The binder covered a face of its target, a GFA family protein from an unclassified Mesorhizobium, that was built largely from strands. Aliphatic and aromatic side chains lay across this surface, together with several aspartates, and neighbouring loops added glutamates.

Target sequence: MLHKGSCHCGKVAFEFVAEVTDALRCNCSICARKGALLCAIPHESLTLHAWGDDLGTYSFGNRAIAHRFCRTCGIHPFAEDVREDGERNAYINLNCVSDLDRSTLSILDFDGRSA

The starting binder was an antibody Fv: VH: QVQLQESGPGLVKPSETLSLTCTVSGGSVNARHQLWGWIRQPPGKGLEWIGSISHNGTPFYNPSLKSRVTISVDTSKNQFSLKMNSMTAADTAVYYCAREEILPRKGHPFVFTSAIDYWGQGTLVTVSS VL: QSALTQPPSVSGAPGQRVAISCTGSSAEIGYAHDVHWYQQLPRTAPKLLIYGSDKRASGVPDRFSGSQSGTSASLVITGLQPEDEADYFCQSHYNFFLRLVFGTGTKVTVL

A model of the two together, with the target as the first chain:
């Protein structure tokens, strides 16, 4: 199923194909601050509609994940694996998906802080 | 050592509801990195995941069975249960309860898998008049 | 919901090497998920054999090994023993992580 989403101001927009029935809500420091509901997808399933100056990047720790945000409105619509060799994922913030009824999601609350 | 034991009737009439309970010992259904699941195996056939439940009572169901299935947890008894409505002969199977251990992939805290590290012994449920 | 594809049967003499393939789509194996393997001895419950694609569960002999590449995984038994005669199932997830998907199962016969 094709899904569409964006940051608040619309400058970082995206599409992806997936069946979205569940989500992860992790309590780790970055996820708690974003308030994100995450869904992992193959990176090739993500089509990004953003220009270079609109899209910011935050990385920390081992820098394996690029946390992408809109430079204008500050919303974090997705994150992605930095490495492009082998399996590469995107991590969609489902709160940014416009055609998804979030009340239908089964949400796993995962204790990432203790992991 | 974690142990899982299924209990419930071995015979169910067509159109009636299956009700099974899994009693957990040596561990807690409240554990945060685990899911508690039901899997079935028709005689001579493969394994089919029915559904799982998290420590806070959120269930996750096989879409092909979702309309007929309810999984619940009772933390006071350290049990979780399965109800499956509208049973037919095709639902005759061995039913297993299971513990799933949630395993993050190395270096990717948002990428998970789960493996079943403990299985119950299974209980045969026959659907027959 | 799709199942992971395994050969229906493989066989070998004692001491030989057998391999069992497990193939899925990128939604099941390739993008987010390791593959786990279960051994089911006759008339018993399955038990965990390999997890995380290549890690042996406690008490599993080192003649059992697992690997994953792309959308395929493999279980290899070297030095095949009569007690290895069983059904073997792979398992992954459909999509993200919450929908378990089992392989079709492989009967290993020791001759």
């Amino acid at each position: 199923m094709l899904h569409k989403g964006s940051c608040h101001c619309g400058k970082v927009a995206f599409e992806f194909v997936a069946e979205v029935t569940d989500a992860l809500r992790c309590n780790c420091s970055i996820c708690a601050r974003k308030g994100a509901l995450l869904c992992a997808i193959p990176h090739e399933s993500l089509t990004l509609h953003a220009w270079g100056d609109d899209l910011g990047t935050y990385s920390f720790g081992n820098r394996a994940i690029a946390h992408r945000f809109c430079r204008t409105c500050g919303i974090h619509p997705f994150a992605e694996d930095v490495r492009e060799d082998g399996e590469r994922n995107a991590y969609i913030n489902l709160n940014c998906v416009s055609d998804l009824d979030r009340s239908t999601l089964s949400i796993l609350d995962f204790d990432g802080r203790s992991a | 050592q974690v142990q899982l034991q299924e209990s419930g009737p071995g015979l169910v009439k067509p159109s009636e509801t299956l009700s099974l309970t899994c009693t957990v010992s040596g561990g807690s259904v409240n554990a945060r990195h685990q899911l508690w699941g039901w899997i079935r195996q028709p005689p001579g056939k493969g394994l089919e995941w029915i559904g799982s439940i998290s420590h806070n009572g959120t269930p996750f169901y096989n879409p092909s069975l979702k309309s007929r299935v309810t999984i619940s947890v009772d933390t006071s008894k350290n049990q979780f249960s399965l109800k499956m409505n509208s049973m037919t002969a095709a639902d005759t199977a061995v039913y297993y309860c299971a513990r799933e251990e949630i395993l993050p992939r190395k270096g990717h805290p948002f990428v998970f898998t789960s493996a079943i590290d403990y299985w119950g012994q299974g209980t045969l449920v026959t659907v027959s008049s | 919901q799709s199942a992971l594809t395994q050969p229906p049967s493989v066989s070998g003499a004692p001491g030989q090497r057998v391999a069992i393939s497990c193939t899925g789509s990128s939604a099941e194996i390739g993008y987010a998920h390791d593959v786990h393997w279960y051994q089911q001895l006759p008339r018993t419950a399955p038990k965990l054999l390999i997890y995380g694609s290549d890690k042996r569960a406690s008490g599993v002999p080192d003649r059992f090994s697992g690997s994953q590449s792309g959308t395929s995984a493999s279980l290899v038994i070297t030095g095949l023993q009569p007690e290895d005669e069983a059904d073997y199932f792979c398992q992954s997830h459909y999509n993200f992580f919450l929908r378990l998907v089992f392989g079709t199962g492989t009967k290993v016969t020791v001759l």

Residues were numbered sequentially along each chain, with H: marking the binder's heavy chain, L: its light chain, and no prefix the target. All structures and outcomes came from computation, and none was measured in the laboratory. Each variant was made from and compared with the parent, the best design up to that point.

H:His33Asn/H:Phe110Tyr/L:Phe97Ser was predicted to strengthen binding and became the parent. In CDR-H3, H:Tyr110 kept the phenylalanine's place against Cys31, Leu38, His67 and Tyr91 and also reached Leu24. A ring with a hydroxyl plausibly suited this partly polar pocket. In CDR-H1, H:Asn33 preserved the histidine's contact with target Phe110 and its hydrogen bond to the Asp111 backbone. In CDR-L3, L:Ser97 gave up packing against Leu24 and Leu108 and only grazed Asp22. Elsewhere, the backbone of L:Ala32 gained a hydrogen bond to Glu87. No swap could be credited individually.

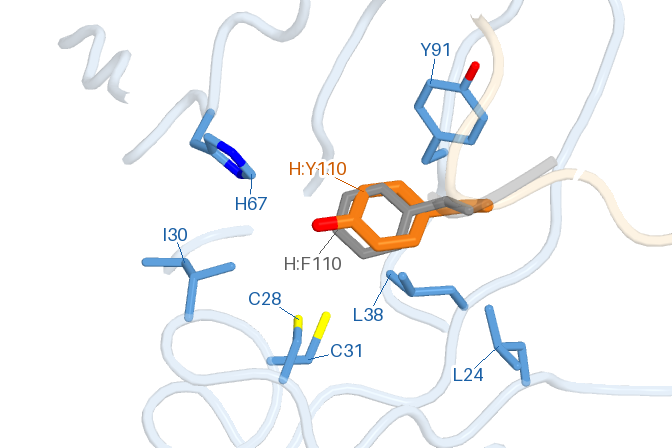
H:Phe110Tyr beside Leu24, Cys31, Leu38, His67 and Tyr91, with the old side chain gray, the new one orange and target residues blue. The close-ups each come from a single predicted structure, whose polar contacts are dashed; the text follows the consensus of the predictions, so the two can differ.

L:Tyr31Arg left predicted binding about the same and was not kept. The CDR-L1 tyrosine had rested on Pro42. Arginine did likewise, while adding a salt bridge to Glu44 and hydrogen bonds to Glu87 and the Arg88 backbone. Its charge matched this acidic patch, but the cost of desolvating and ordering a flexible side chain may have cancelled the gain.

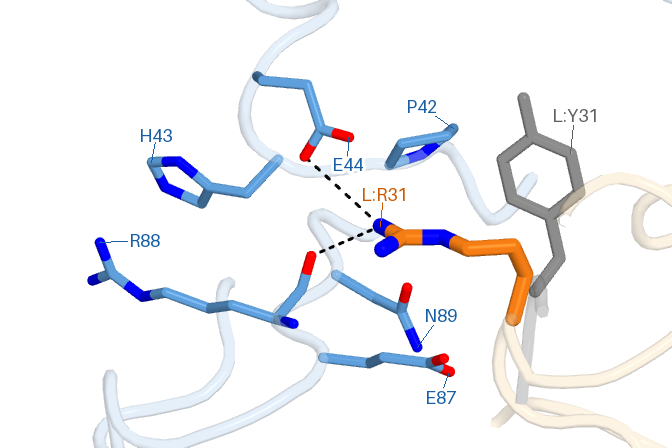
L:Tyr31Arg with target Pro42, Glu44, Glu87 and Arg88.

With H:Arg32Asp/H:Asn33Gly/H:Phe60Leu, predicted binding was weaker, so the parent stood. Both CDR-H1 positions let go of the target, H:32 leaving Asp111 and H:33 losing its packing and hydrogen bond. In CDR-H2, the phenylalanine had spanned Asp22, Ser106 and Leu108, whereas leucine reached only Leu108. Each swap shortened a side chain near the strand from Ser106 to Asp111, and the thinner coverage probably explained the loss.

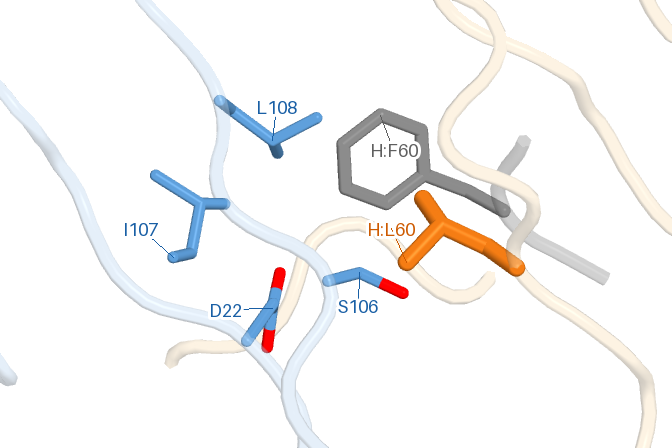
H:Phe60Leu with target Asp22, Ser106, Ile107 and Leu108.

H:Ile102Val made no appreciable difference to predicted binding, and isoleucine stayed. Shorter by one carbon, the valine in CDR-H3 still met target Phe110 but no longer reached Leu108, which suggested that this particular contact was worth little.

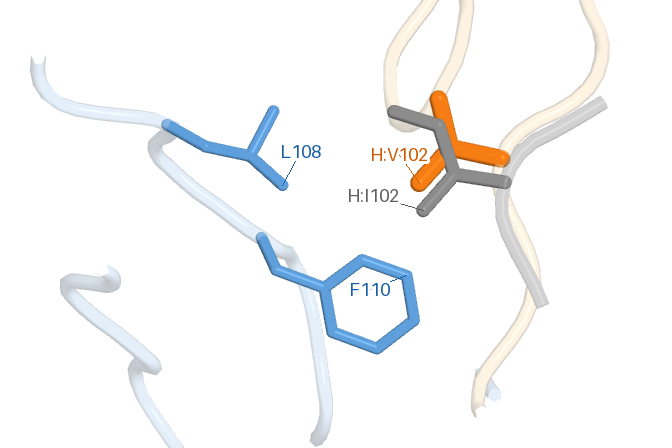
H:Ile102Val with target Leu108 and Phe110.

L:Ala32Glu/L:Phe96Leu/L:Ser97Ile was expected to hurt badly and was discarded. The ring of L:Phe96 had lain across Ala40, Ile41, Pro42 and Asn89, of which leucine retained only Ala40. L:Glu32 lost the backbone hydrogen bond to Glu87 and brought a negative charge near that acid, making only faint contact. L:Ile97 settled against Asp22 and Ala23 without rescuing the variant. The missing ring and the added charge were both plausible causes, but their shares could not be separated.

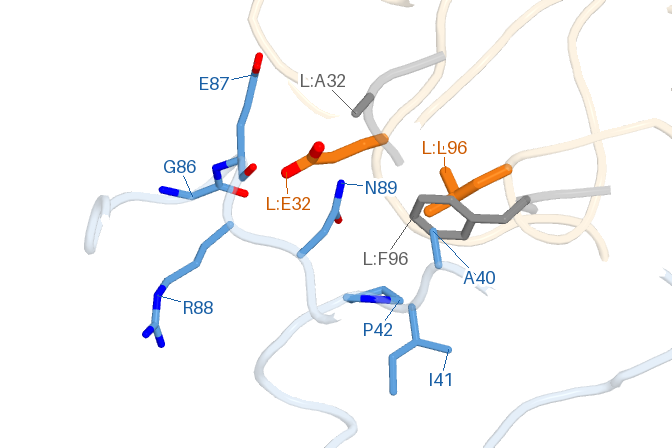
L:Phe96Leu and L:Ala32Glu with target Ala40, Ile41, Pro42, Glu87 and Asn89.

After H:Pro59Thr, predicted binding was essentially unchanged, and the swap was set aside. This CDR-H2 position hydrogen-bonded to Ser106 through its backbone with either residue, so the side chain apparently mattered little.

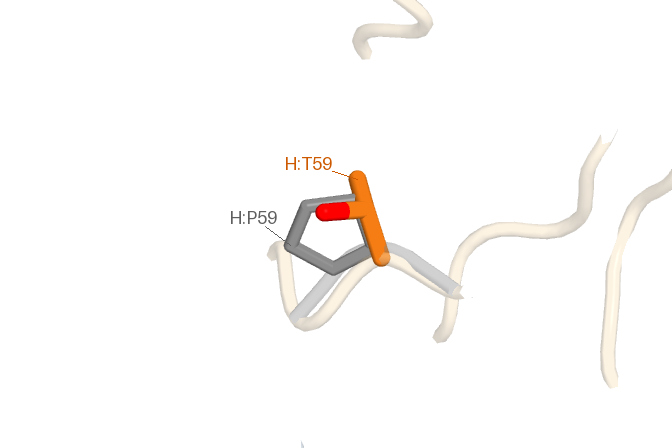
H:Pro59Thr, with no target residue near enough to be drawn.

H:Asn56Leu/H:Phe60Arg/H:Tyr110Trp was predicted to weaken binding and went no further. In CDR-H2, leucine replaced a hydrogen bond to Asp109 with nonpolar contact, generally a poor match for a carboxylate. H:Arg60 formed a salt bridge with Asp22 and a hydrogen bond to the Ser106 backbone but abandoned Leu108. H:Trp110 kept all of the tyrosine's partners and added Ile65. The CDR-H2 losses offered one explanation, although an awkward fit of the bulkier ring could not be excluded.

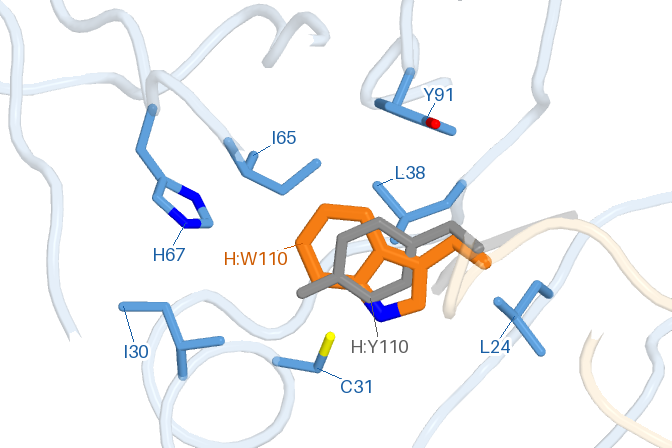
H:Tyr110Trp with target Leu24, Cys31, Leu38, Ile65, His67 and Tyr91.

L:Tyr94Arg was expected neither to help nor to hurt, and the parent was retained. The CDR-L3 tyrosine had only brushed Glu19, and arginine found no lasting partner. An opposite charge nearby was not enough to produce a salt bridge.

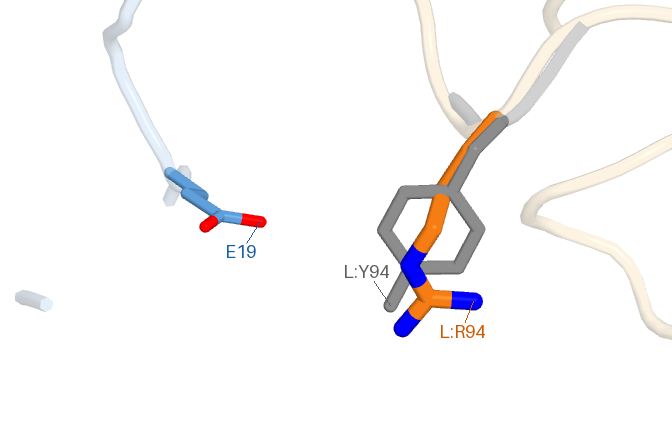
L:Tyr94Arg with target Glu19.

H:Tyr110Gln gave weaker predicted binding and was dropped. Glutamine still touched Leu38 and Tyr91 but lost Leu24, Cys31 and His67. Because this swap came alone, it showed that the position mattered, probably because a broad ring filled the pocket better than a slender polar chain.

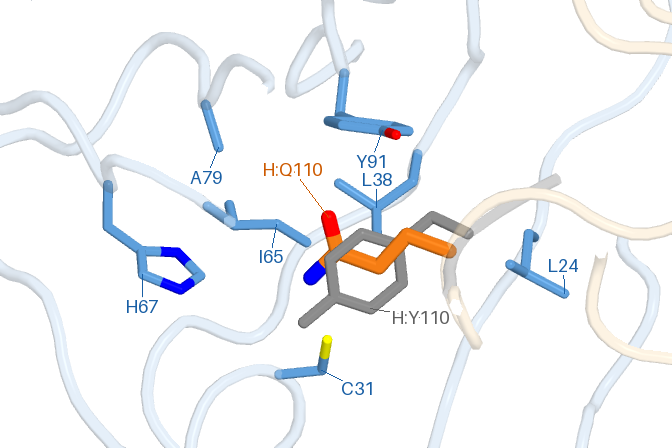
H:Tyr110Gln with target Leu24, Cys31, Leu38, His67 and Tyr91.

H:Arg32Ser/H:Phe112Leu/L:Tyr31Arg was expected to help, and all three swaps were carried forward. H:Ser32 kept only a trace of the arginine's contact with Asp111. In CDR-H3, H:Leu112 sat against target Leu24 and Phe110 as the phenylalanine had, so a ring seemed unnecessary there. L:Arg31 exchanged contact with Pro42 for a salt bridge to Glu87. Since that swap had been neutral alone, the gain presumably involved the heavy-chain swaps or the combination, but the contacts did not explain how.

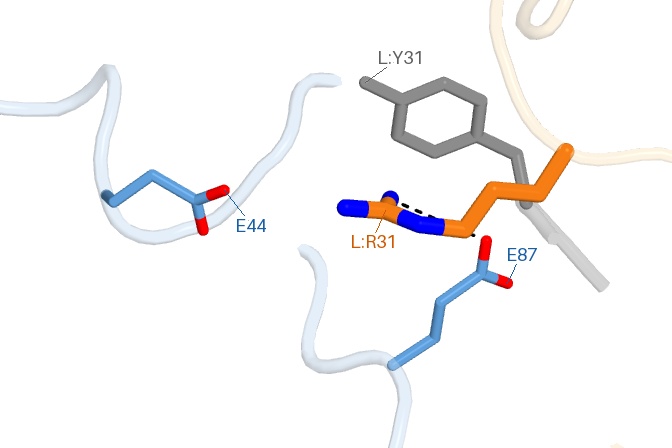
L:Tyr31Arg with target Glu44 and Glu87, the old binder laid onto the new pose.

For H:Tyr110Ser, predicted binding was weaker, and tyrosine remained. In this parent the ring touched Cys31, Leu38, Ile65, His67 and Tyr91, while serine reached only Tyr91. A hydroxyl without the ring appeared to leave the pocket underfilled, in line with the glutamine result.

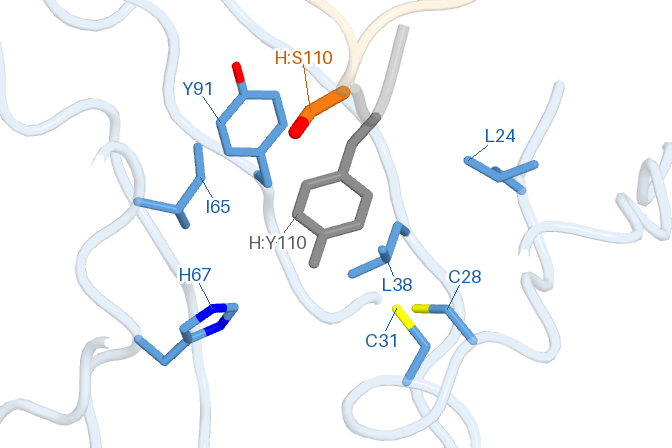
H:Tyr110Ser with target Cys31, Leu38, Ile65, His67 and Tyr91.

L:Ala32Leu was predicted to strengthen binding and gave the new parent. The CDR-L1 alanine had by then no persistent contact, whereas leucine extended onto Ala40, Ile41 and Pro42. Burying this nonpolar patch was the likely benefit. Contacts also changed farther away: H:Arg105 gained a salt bridge to Glu87, H:His108 gained a hydrogen bond to Asp81, and H:Tyr110 traded His67 for Leu24. The gain belonged to this one swap, though part of it may have been indirect.

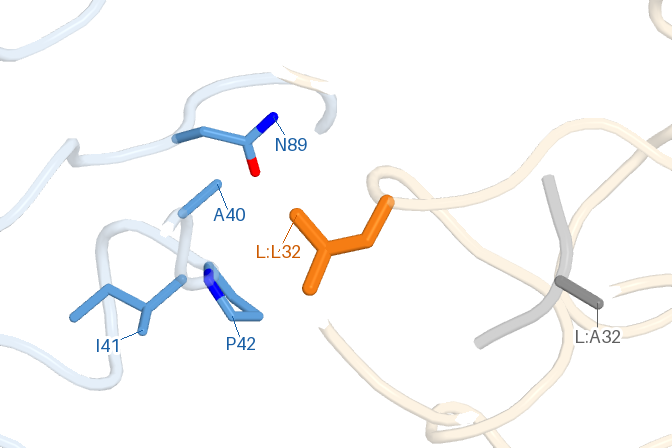
L:Ala32Leu with target Ala40, Ile41, Pro42 and Asn89, the old binder laid onto the new pose.

L:Arg31Tyr/L:Phe96His/L:Ser97Arg was expected to hurt and was not adopted. In the parent, L:Arg31 had formed a salt bridge with Glu44 and hydrogen bonds to the backbones of Gly86 and Arg88, but tyrosine merely leaned on Glu87. L:His96 kept Ala40, met Pro42 and hydrogen-bonded to Asn89, yet left Ala23, Leu24 and Cys39. L:Leu32 also slipped off Ala40 and Ile41. New salt bridges from L:Arg97 to Asp22 and from L:Arg99 to Glu19 apparently could not repay these losses.

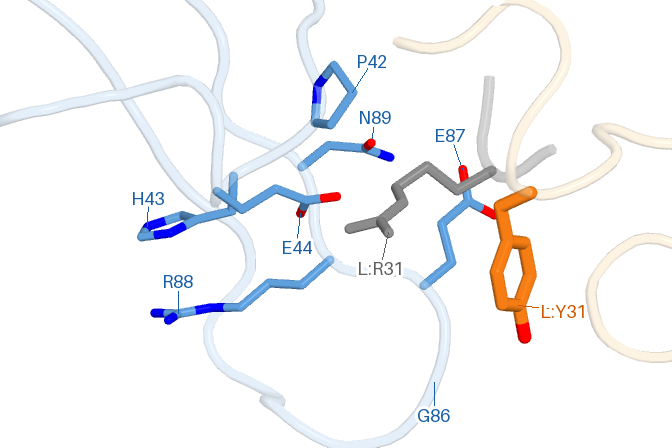
L:Arg31Tyr with target Pro42, Glu44, Gly86, Glu87 and Arg88.

With H:Ser32Asp/L:Arg31Pro/L:Ser97Asp, predicted binding was far weaker, and the parent was kept. Where the serines had been uncharged, H:Asp32 now sat close to Asp111 and L:Asp97 close to Asp22. L:Pro31 still touched Glu87 but lacked the arginine's salt bridge and hydrogen bonds. The binder shifted on the target, H:Asn56 lost its bond to Asp109, and L:Leu32 left Ala40 and Ile41. Charge repulsion and the loss of the arginine could both have contributed.

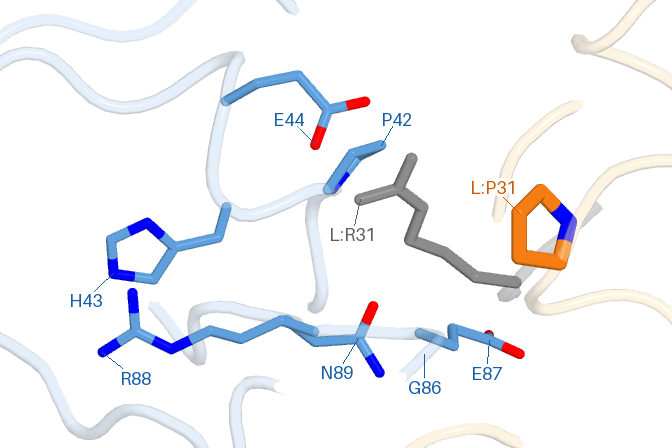
L:Arg31Pro with target Pro42, Glu44, Gly86, Glu87 and Arg88.

The best design overall carried H:Arg32Ser/H:His33Asn/H:Phe110Tyr/H:Phe112Leu/L:Tyr31Arg/L:Ala32Leu/L:Phe97Ser. Its predicted binding was far stronger than that of the starting Fv, and its interface was modelled with confidence.

Final sequence: VH: QVQLQESGPGLVKPSETLSLTCTVSGGSVNASNQLWGWIRQPPGKGLEWIGSISHNGTPFYNPSLKSRVTISVDTSKNQFSLKMNSMTAADTAVYYCAREEILPRKGHPYVLTSAIDYWGQGTLVTVSS VL: QSALTQPPSVSGAPGQRVAISCTGSSAEIGRLHDVHWYQQLPRTAPKLLIYGSDKRASGVPDRFSGSQSGTSASLVITGLQPEDEADYFCQSHYNFSLRLVFGTGTKVTVL

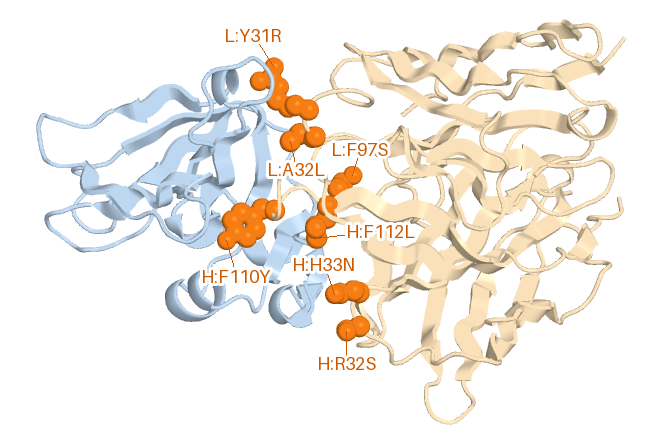
The whole final complex, with the target pale blue, the binder pale orange and side chains that differ from the start as orange spheres.

Taken together, the predictions favored a binder that covered this target's nonpolar patches and met its acids with neutral polar or positive groups. Single swaps gave the firmest evidence, supporting an aromatic residue such as tyrosine at H:110, in the pocket around Leu38 and Tyr91, and leucine at L:32, against Ala40 to Pro42. Combined swaps pointed less directly to phenylalanines at L:96 and H:60 for broad packing, and to asparagines at H:33 and H:56 for hydrogen bonds to the Asp111 backbone and Asp109. Arginine at L:31 suited Glu44 and Glu87, although it brought no gain alone. Serine sufficed at H:32 and L:97, as did leucine at H:112, and the swaps tried at H:59, H:102 and L:94 changed little. The predictions disfavored smaller polar residues at H:110, combinations that traded away aromatic packing for salt bridges, and those that put acidic side chains at H:32, L:32 or L:97, beside the target's own carboxylates.